# Tuning a nanobody against a Vagococcus DUF1617 protein

The starting design is a 113-residue nanobody that sits across a helix-loop-helix surface of its target, a DUF1617 family protein from Vagococcus. Every structure and binding effect here is computed, not measured.

Target sequence: MKISLKNSDLAPIVNLLNKTTAKGRAARAISRFHKIMMAKLSQFQEDEIDTFKEHCVLDENGEVIVSEGGTVTFLDGQTEAGVKAHNELKEEDNVIDLTEFKPFIEFLMNALENSESELNINEMDTLDNLLTKLEELRKEDK

Starting design: DVQLQASGGGSVQAGGSLRLSCVASQNVFSNGLVGWYRQVPGSQRERVALIRREKEYYAGSVEGRFTISRDNAKNSIYLQMNNLKPEDSAVYYCRALNGSIYWGQGTQVTVSS

Structure prediction before any mutation:
């Protein structure tokens, strides 16, 4: 039982989960899925750092210099290559094994469907895409 | 099981209007995510308009021209399409995501210049 998510999908999903309230088993489903997504997001963020180290200005300790606004400075002649590498990383798929999560899929879907949180268009797109993938996964297992 | 029947497609010249209807055999439109998608052959199916918790969401390409609506008494949703463009030509599918996913069979919309 596996779901495929792009690296660029991970943070929006985590933010959506943070806005989703629930009780009982649904709350545990959200919490457990959040942990799975956070693990993948952390791995992506490490890969981002590695990508920026290759293309960006570093401090004396070899760490990427990040402005207060969260931006990096590319080395001379590296902007296009660095942006391309980062975009390719964002588009990479994660195949995530949800076999141990199987008993919680229904509770997660119900919590997401019934959440009273107000969503903007981007959050709505994230919700729709996630629910679609979870339902497709559930259909394959029936 | 639940059957969704889409209708109202057809051929129209650019600038014209069409109204799509989708009727369900059971009450599946009152909750969850419900709405319309479209697909051009060889492309991925794309979201056109959705309803969630009484709020309407539109793709940027159709905002201001298309209006989604729902009639729970008739187990139906609709898509009013105004000022149609050739780019709107596609097979339009209704969908209900309400514990499960239910798709209609689609209705063809063809807009000629």
């Amino acid at each position: 039982m596996k779901i495929s998510l792009k690296n660029s999908d991970l943070a929006p999903i985590v933010n959506l989960l943070n806005k989703t309230t629930a009780k009982g088993r649904a709350a545990r489903a959200i919490s457990r899925f959040h942990k799975i997504m956070m693990a993948k997001l952390s791995q992506f963020q490490e890969d981002e750092i590695d990508t920026f180290k290759e293309h960006c200005v570093l401090d004396e300790n070899g760490e990427v210099i990040v402005s207060e606004g969260g931006t990096v400075t590319f080395l001379d002649g590296q902007t296009e290559a660095g942006v391309k590498a980062h975009n390719e990383l964002k588009e990479e798929d994660n195949v995530i094994d949800l076999t141990e999560f199987k008993p919680f899929i229904e509770f997660l879907m119900n919590a997401l469907e019934n959440s009273e949180s107000e969503l903007n268009i981007n959050e709505m797109d994230t919700l729709d895409n996630l629910l679609t993938k979870l339902e497709e996964l559930r259909k394959e297992d029936k | 099981d639940v059957q969704l029947q889409a209708s109202g497609g057809g051929s129209v010249q650019a600038g014209g209007s069409l109204r799509l209807s989708c009727v369900a055999s059971q009450n599946v439109f009152s909750n969850g995510l419900v709405g319309w998608y479209r697909q051009v052959p060889g492309s991925q199916r794309e979201r056109v308009a959705l309803i969630r918790r009484e709020k309407e969401y539109y793709a940027g390409s159709v905002e201001g021209r298309f209006t989604i609506s729902r009639d729970n008494a008739k187990n139906s949703i609709y898509l009013q399409m105004n000022n149609l463009k050739p780019e709107d030509s596609a097979v339009y599918y209704c969908r209900a995501l309400n514990g499960s996913i239910y798709w209609g069979q689609g209705t063809q919309v063809t807009v000629s210049s």

Numbering runs sequentially along each chain, not by an antibody scheme. The binder's CDR2 meets the target loop spanning Ser115 to Asn120, while CDR3 lies against the flanking helices. Between them, binder Tyr37, Arg47 and Arg95 converge on target Asp128.

Each step makes swaps in the binder and is compared with the current lead, the best design so far.

## Step 1: Tyr57Ser + Ser100Asp

In CDR2, Tyr57 hydrogen-bonds to the target's Leu119 backbone and rests on Ile121 and Met124. In CDR3, Ser100 hydrogen-bonds to target Arg138. With these swaps, would binding get stronger?

Prediction: No, it would weaken sharply. No reliable pose emerges. Losing the ring's hydrophobic cover is a plausible cause, though either swap could contribute.

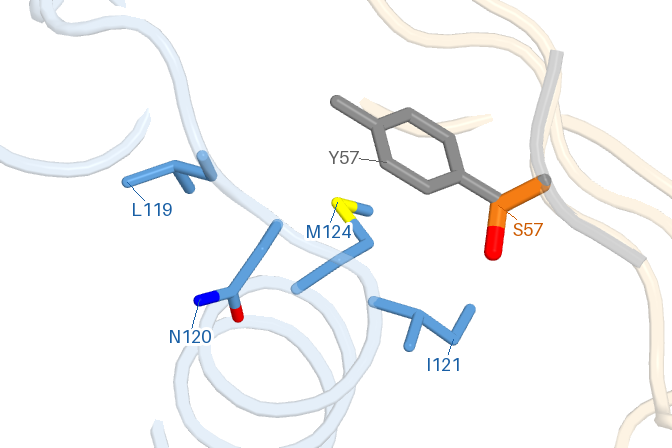
Tyr57Ser laid onto the earlier pose near target Leu119, Ile121 and Met124, with the old side chain gray, the new orange and target residues blue. The close-ups each come from a single predicted structure, whose polar contacts are dashed; some don't hold up in repeat predictions, and the text doesn't count them.

## Step 2: Arg52Glu + Ser100Leu

CDR2's Arg52 hydrogen-bonds to the target backbone at Ser115 and Ser117 and lies against Leu119, Met124 and Leu127. Ser100 bonds to target Arg138. Would these swaps make the complex more or less stable?

Prediction: Less stable. The pose is uncertain, but glutamate cannot donate arginine's hydrogen bonds and probably suits this acidic surface poorly.

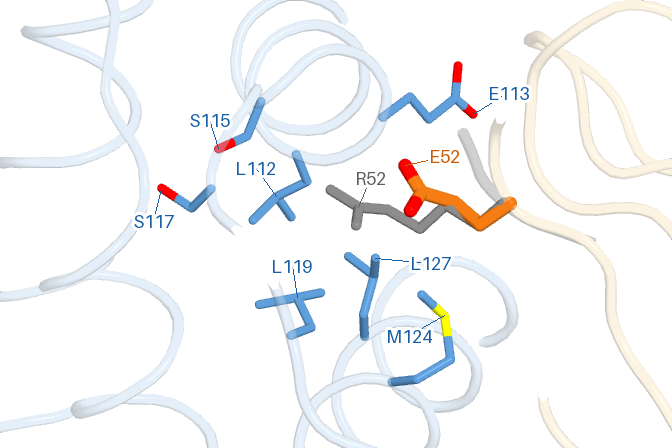
Arg52Glu beside target Ser115, Ser117, Leu119 and Met124.

## Step 3: Leu50Tyr + Arg53Trp

In CDR2, Leu50 grazes target Met124, and Arg53 leans on target Ser115 and Glu116. Is the binder improved by aromatics here?

Prediction: It appears not; binding worsens greatly. Without a dependable pose, crowding and the loss of positive charge are only possible explanations.

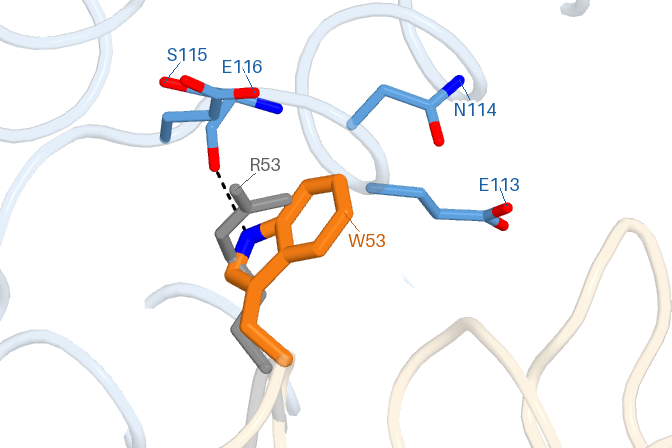
Arg53Trp near target Ser115 and Glu116.

## Step 4: Leu97Arg + Gly99Asp

In CDR3, Leu97 contacts target Glu113 and Leu131, while Gly99's backbone hydrogen-bonds to target Glu113 and Arg138. Is binding preserved in this variant?

Prediction: No, it is greatly reduced. The binder cannot be placed reliably. Arginine may fit badly against hydrophobic target Leu131, and aspartate may repel Glu113.

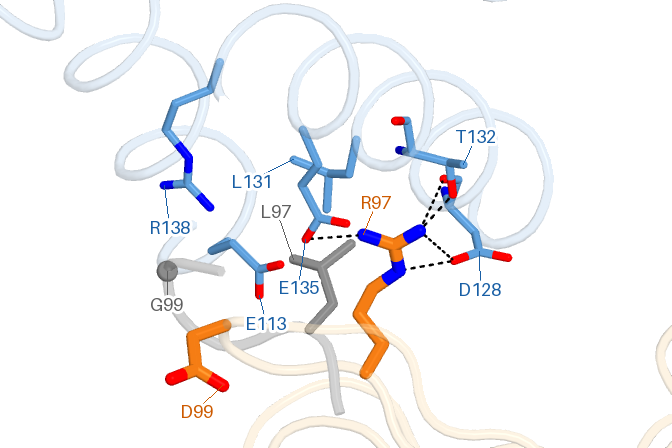
Leu97Arg + Gly99Asp with target Glu113, Leu131 and Arg138.

## Step 5: Leu97Phe + Asn98Lys

Leu97 rests on target Glu113 and Leu131, and its neighbor Asn98 only brushes that glutamate. If the binder carried these swaps, would binding get stronger?

Prediction: Yes, it would, and this becomes the current lead. Phe97 keeps leucine's contacts and also reaches target Met109, suggesting a better-filled hydrophobic patch. Lys98 still only brushes target Glu113, but its charge may help, so neither swap earns sole credit.

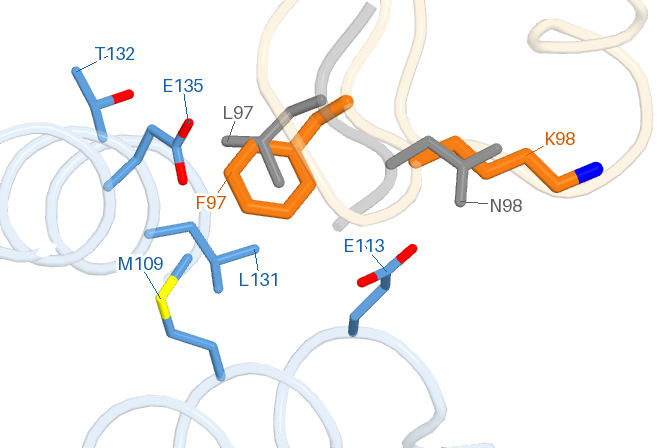
Leu97Phe + Asn98Lys with target Met109, Glu113 and Leu131.

## Step 6: Ile101Met

CDR3's Ile101 lies against target Thr132 and Glu135. With methionine there, would the complex be more or less stable?

Prediction: More stable, so the swap joins the current lead. Met101 touches the same residues, while hydrogen bonds from binder Arg95 to target Thr132 and binder Ser100 to target Arg138 disappear. These contacts do not explain the gain; an unbranched chain may simply settle more easily.

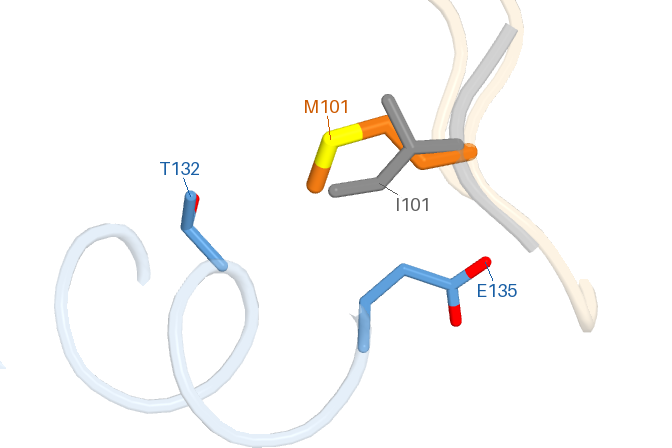
Ile101Met against target Thr132 and Glu135.

## Step 7: Leu33Pro + Gly99Asp

CDR1's Leu33 touches target Met124, and Gly99's backbone bonds to target Glu113 and Arg138. Is the binder improved by this pair?

Prediction: It appears not; binding worsens greatly. Pro33 contacts target Glu113 instead of Met124, and Asp99 keeps only the bond to target Arg138. Lost hydrophobic contact and charge repulsion could both contribute.

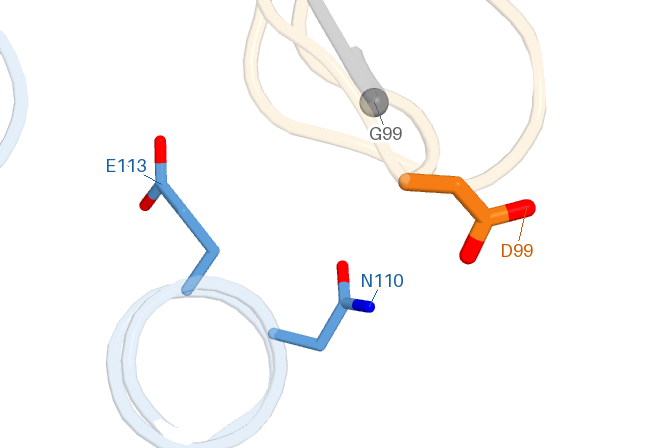
Gly99Asp near target Asn110 and Glu113.

## Step 8: Gly99Tyr

Gly99 holds target Glu113 and Arg138 through its backbone alone. Is binding preserved with tyrosine in its place?

Prediction: No, it is reduced. The backbone bonds survive, but binder Phe97 trades target Glu113 for Glu135. A side chain here probably disturbs how CDR3 sits.

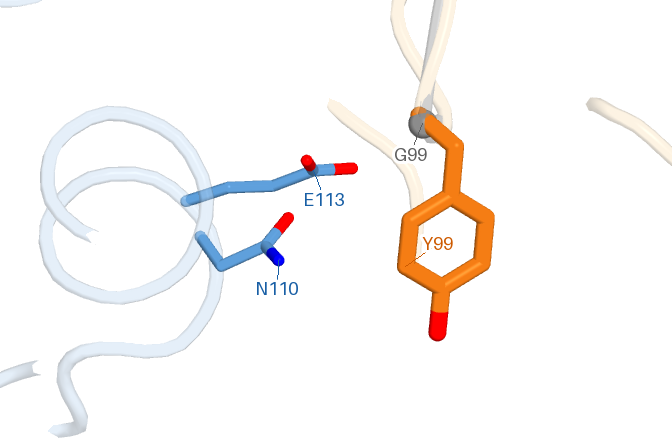
Gly99Tyr near target Asn110 and Glu113.

## Step 9: Tyr57Ile + Phe97Ile

Tyr57 bonds to the target's Leu119 backbone and covers Ile121 and Met124. Phe97 covers target Met109, Glu113 and Leu131. With isoleucine at both positions, would binding get stronger?

Prediction: No, it would weaken sharply. Ile57 keeps the packing but loses the hydrogen bond, and Ile97 reaches only target Leu131. Although binder Arg95 regains its bond to target Thr132, the shorter side chains seem poor substitutes for the rings.

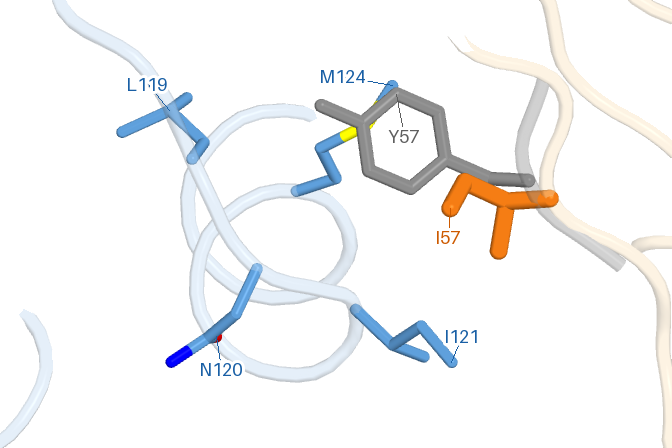
Tyr57Ile beside target Leu119, Ile121 and Met124.

## Step 10: Arg53Asn

In the current lead, Arg53 rests against target Glu116. With asparagine there, would the complex be more or less stable?

Prediction: Less stable. Asn53 gives up that contact for a hydrogen bond to the target's Ser115 backbone. A positive charge near the glutamate is probably worth more.

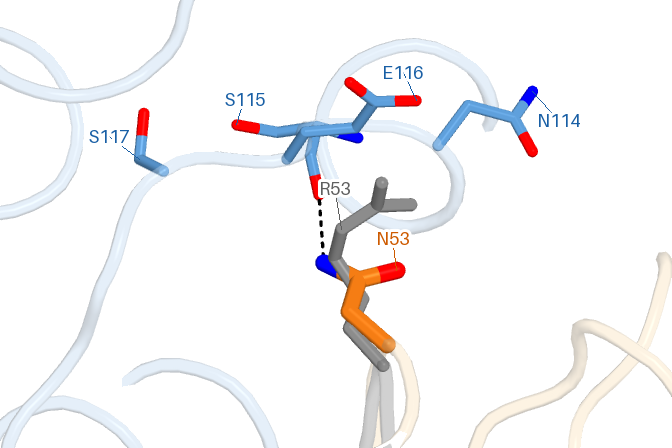
Arg53Asn beside target Ser115 and Glu116.

## Step 11: Ser100Thr

Ser100 now only skims target Glu135 and Arg138. Is the binder improved by threonine?

Prediction: It appears not; binding stays about the same, and the current lead keeps serine. Thr100 hydrogen-bonds to target Glu135, perhaps merely replacing a bond to water.

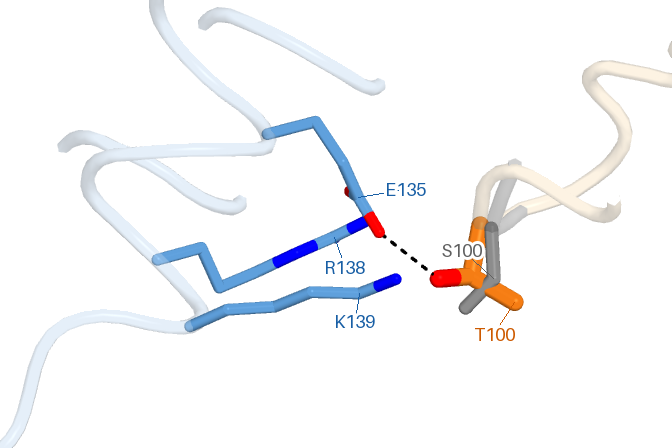
Ser100Thr near target Glu135, Arg138 and Lys139.

## Step 12: Lys55Tyr + Arg95Asn

CDR2's Lys55 hydrogen-bonds to the target's Leu119 backbone, and CDR3's Arg95 forms a salt bridge with target Asp128. Is binding preserved in this variant?

Prediction: No, it is greatly reduced. Tyr55 leans on target Glu118 instead, and Asn95 makes no lasting contact. Removing positive charges and their bonds from this acidic site is the likely cause, with each swap's share unknown.

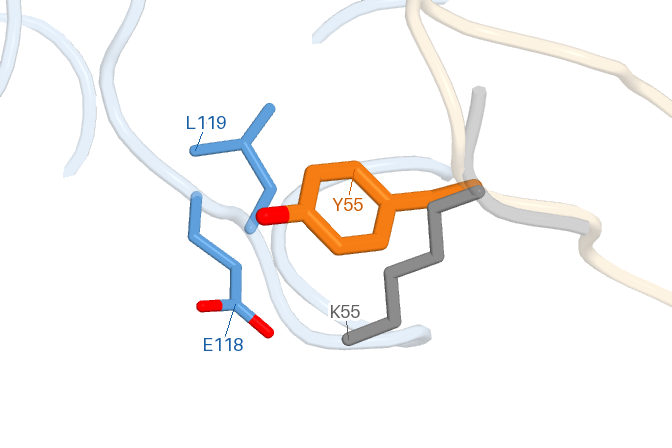
Lys55Tyr beside target Glu118 and Leu119.

## Step 13: Leu33Ala + Phe97Met

Leu33 contacts target Met124, while Phe97 spans target Met109, Glu113 and Leu131. If the binder carried these swaps, would binding get stronger?

Prediction: No, it would weaken sharply. Ala33 has no steady partner, Met97 touches only target Leu131, and binder Arg52 loses hold of target Ser117 and Leu119. Thinner packing may loosen neighboring contacts too.

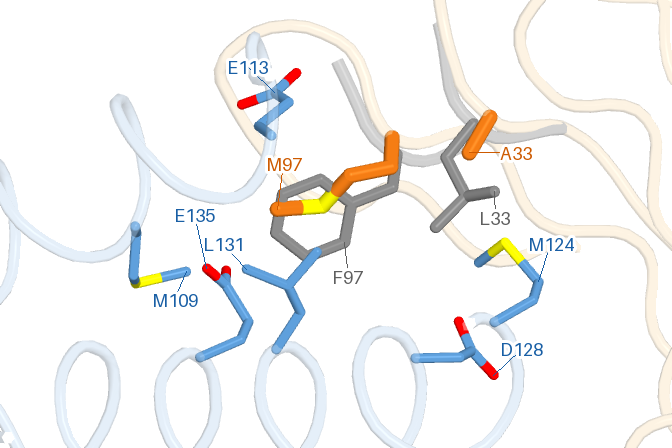
Leu33Ala + Phe97Met with target Met109, Glu113, Met124 and Leu131.

## Step 14: Arg52Trp + Gly99Leu

Arg52 bonds to the target backbone at Ser115 and Ser117, and Gly99 to target Glu113 and Arg138. Would these swaps make the complex more or less stable?

Prediction: Much less stable. Trp52 retains arginine's packing against target Leu119, Met124 and Leu127 but loses its hydrogen bonds, probably a costly exchange. Leu99 keeps its backbone bonds. Binder Arg53 shifts from target Glu116 to Asn114, and binder Phe97 picks up target Glu135, suggesting that the added bulk rearranges both loops.

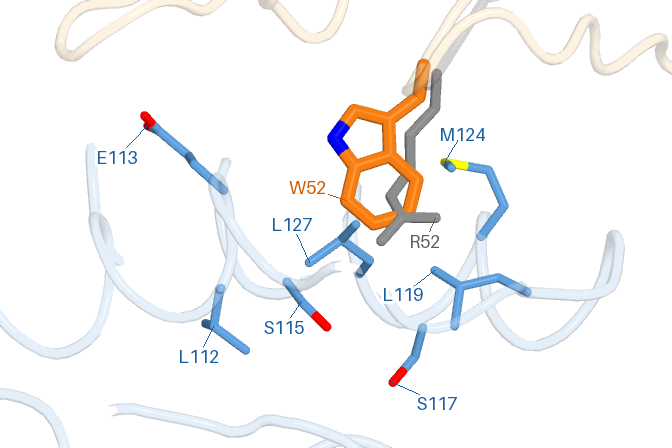
Arg52Trp among target Ser115, Ser117, Leu119 and Met124.

## Step 15: Asn31Gly + Leu33Ile

In CDR1, Asn31 has no regular target contact, and Leu33 rests on target Met124. Is the binder improved by this pair?

Prediction: It appears so, and both swaps enter the current lead. Gly31 also lacks a steady partner, while Ile33 lightly touches target Glu113, Met124, Leu127 and Leu131. The contacts offer no clear explanation, though CDR1 may adopt a more comfortable shape.

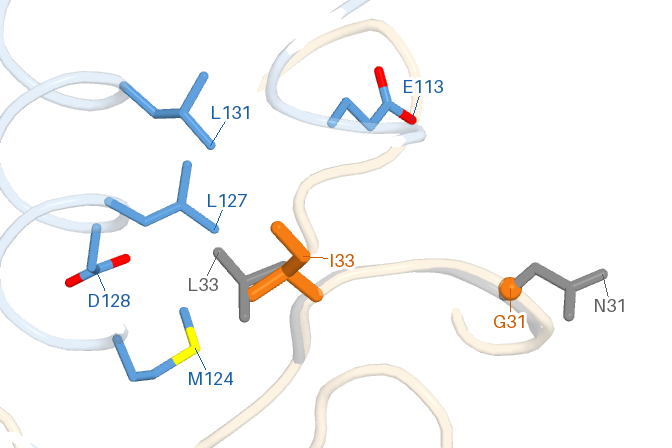
Asn31Gly + Leu33Ile with target Glu113, Met124, Leu127 and Leu131.

## Step 16: Tyr57Arg

Tyr57 still bonds to the target's Leu119 backbone and covers Ile121 and Met124. Is binding preserved with arginine there?

Prediction: No, it is greatly reduced. No trustworthy pose results. Despite the acidic surroundings, this hydrophobic spot apparently prefers tyrosine's ring to a positive charge.

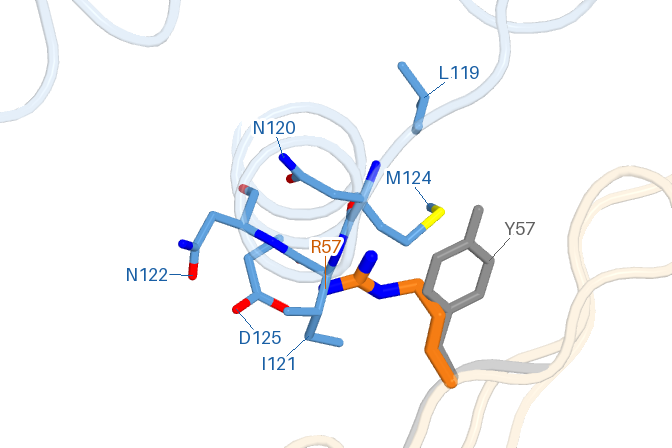
Tyr57Arg laid onto the earlier pose near target Leu119, Ile121 and Met124.

## The resulting design

The best design comes from step 15 and carries Asn31Gly + Leu33Ile + Leu97Phe + Asn98Lys + Ile101Met. It is predicted to bind far better than the start, with a confidently modelled interface.

Final design: DVQLQASGGGSVQAGGSLRLSCVASQNVFSGGIVGWYRQVPGSQRERVALIRREKEYYAGSVEGRFTISRDNAKNSIYLQMNNLKPEDSAVYYCRAFKGSMYWGQGTQVTVSS

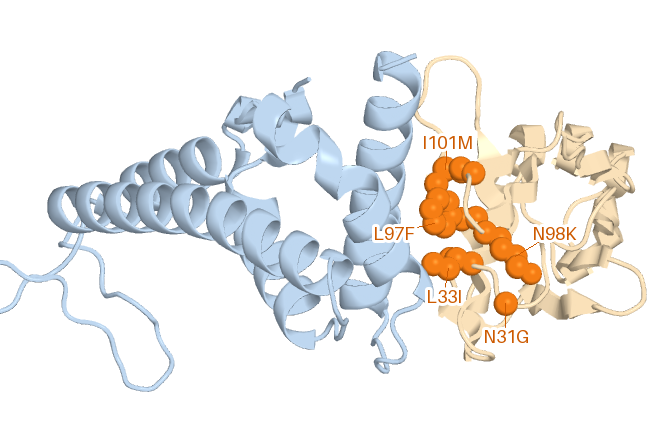
The final complex, with the target pale blue, the binder pale orange and side chains that differ from the start as orange spheres.

## What this target wants

The predictions favor hydrogen-bond donors facing the target's loop backbone: binder Arg52, Lys55 and Tyr57, whose ring also covers target Ile121 and Met124. They favor positive side chains beside acids, with binder Arg47, Arg53 and Arg95 meeting target Asp125, Glu116 and Asp128 respectively. Binder Tyr37 and Leu50 add contacts at that last aspartate.

Along the helices, they favor hydrophobic side chains on the binder: Met101, plus Phe97 and Ile33, which arrive paired with Lys98 and Gly31 respectively. Position 99 is best left as glycine, while 100 accepts serine or threonine.

The clearest swaps to avoid are Tyr57Arg, Arg53Asn and Gly99Tyr. Paired swaps also argue, less directly, against adding acidic residues, removing the ring at 97, putting alanine or proline at 33, and trading CDR2's basic side chains for aromatics.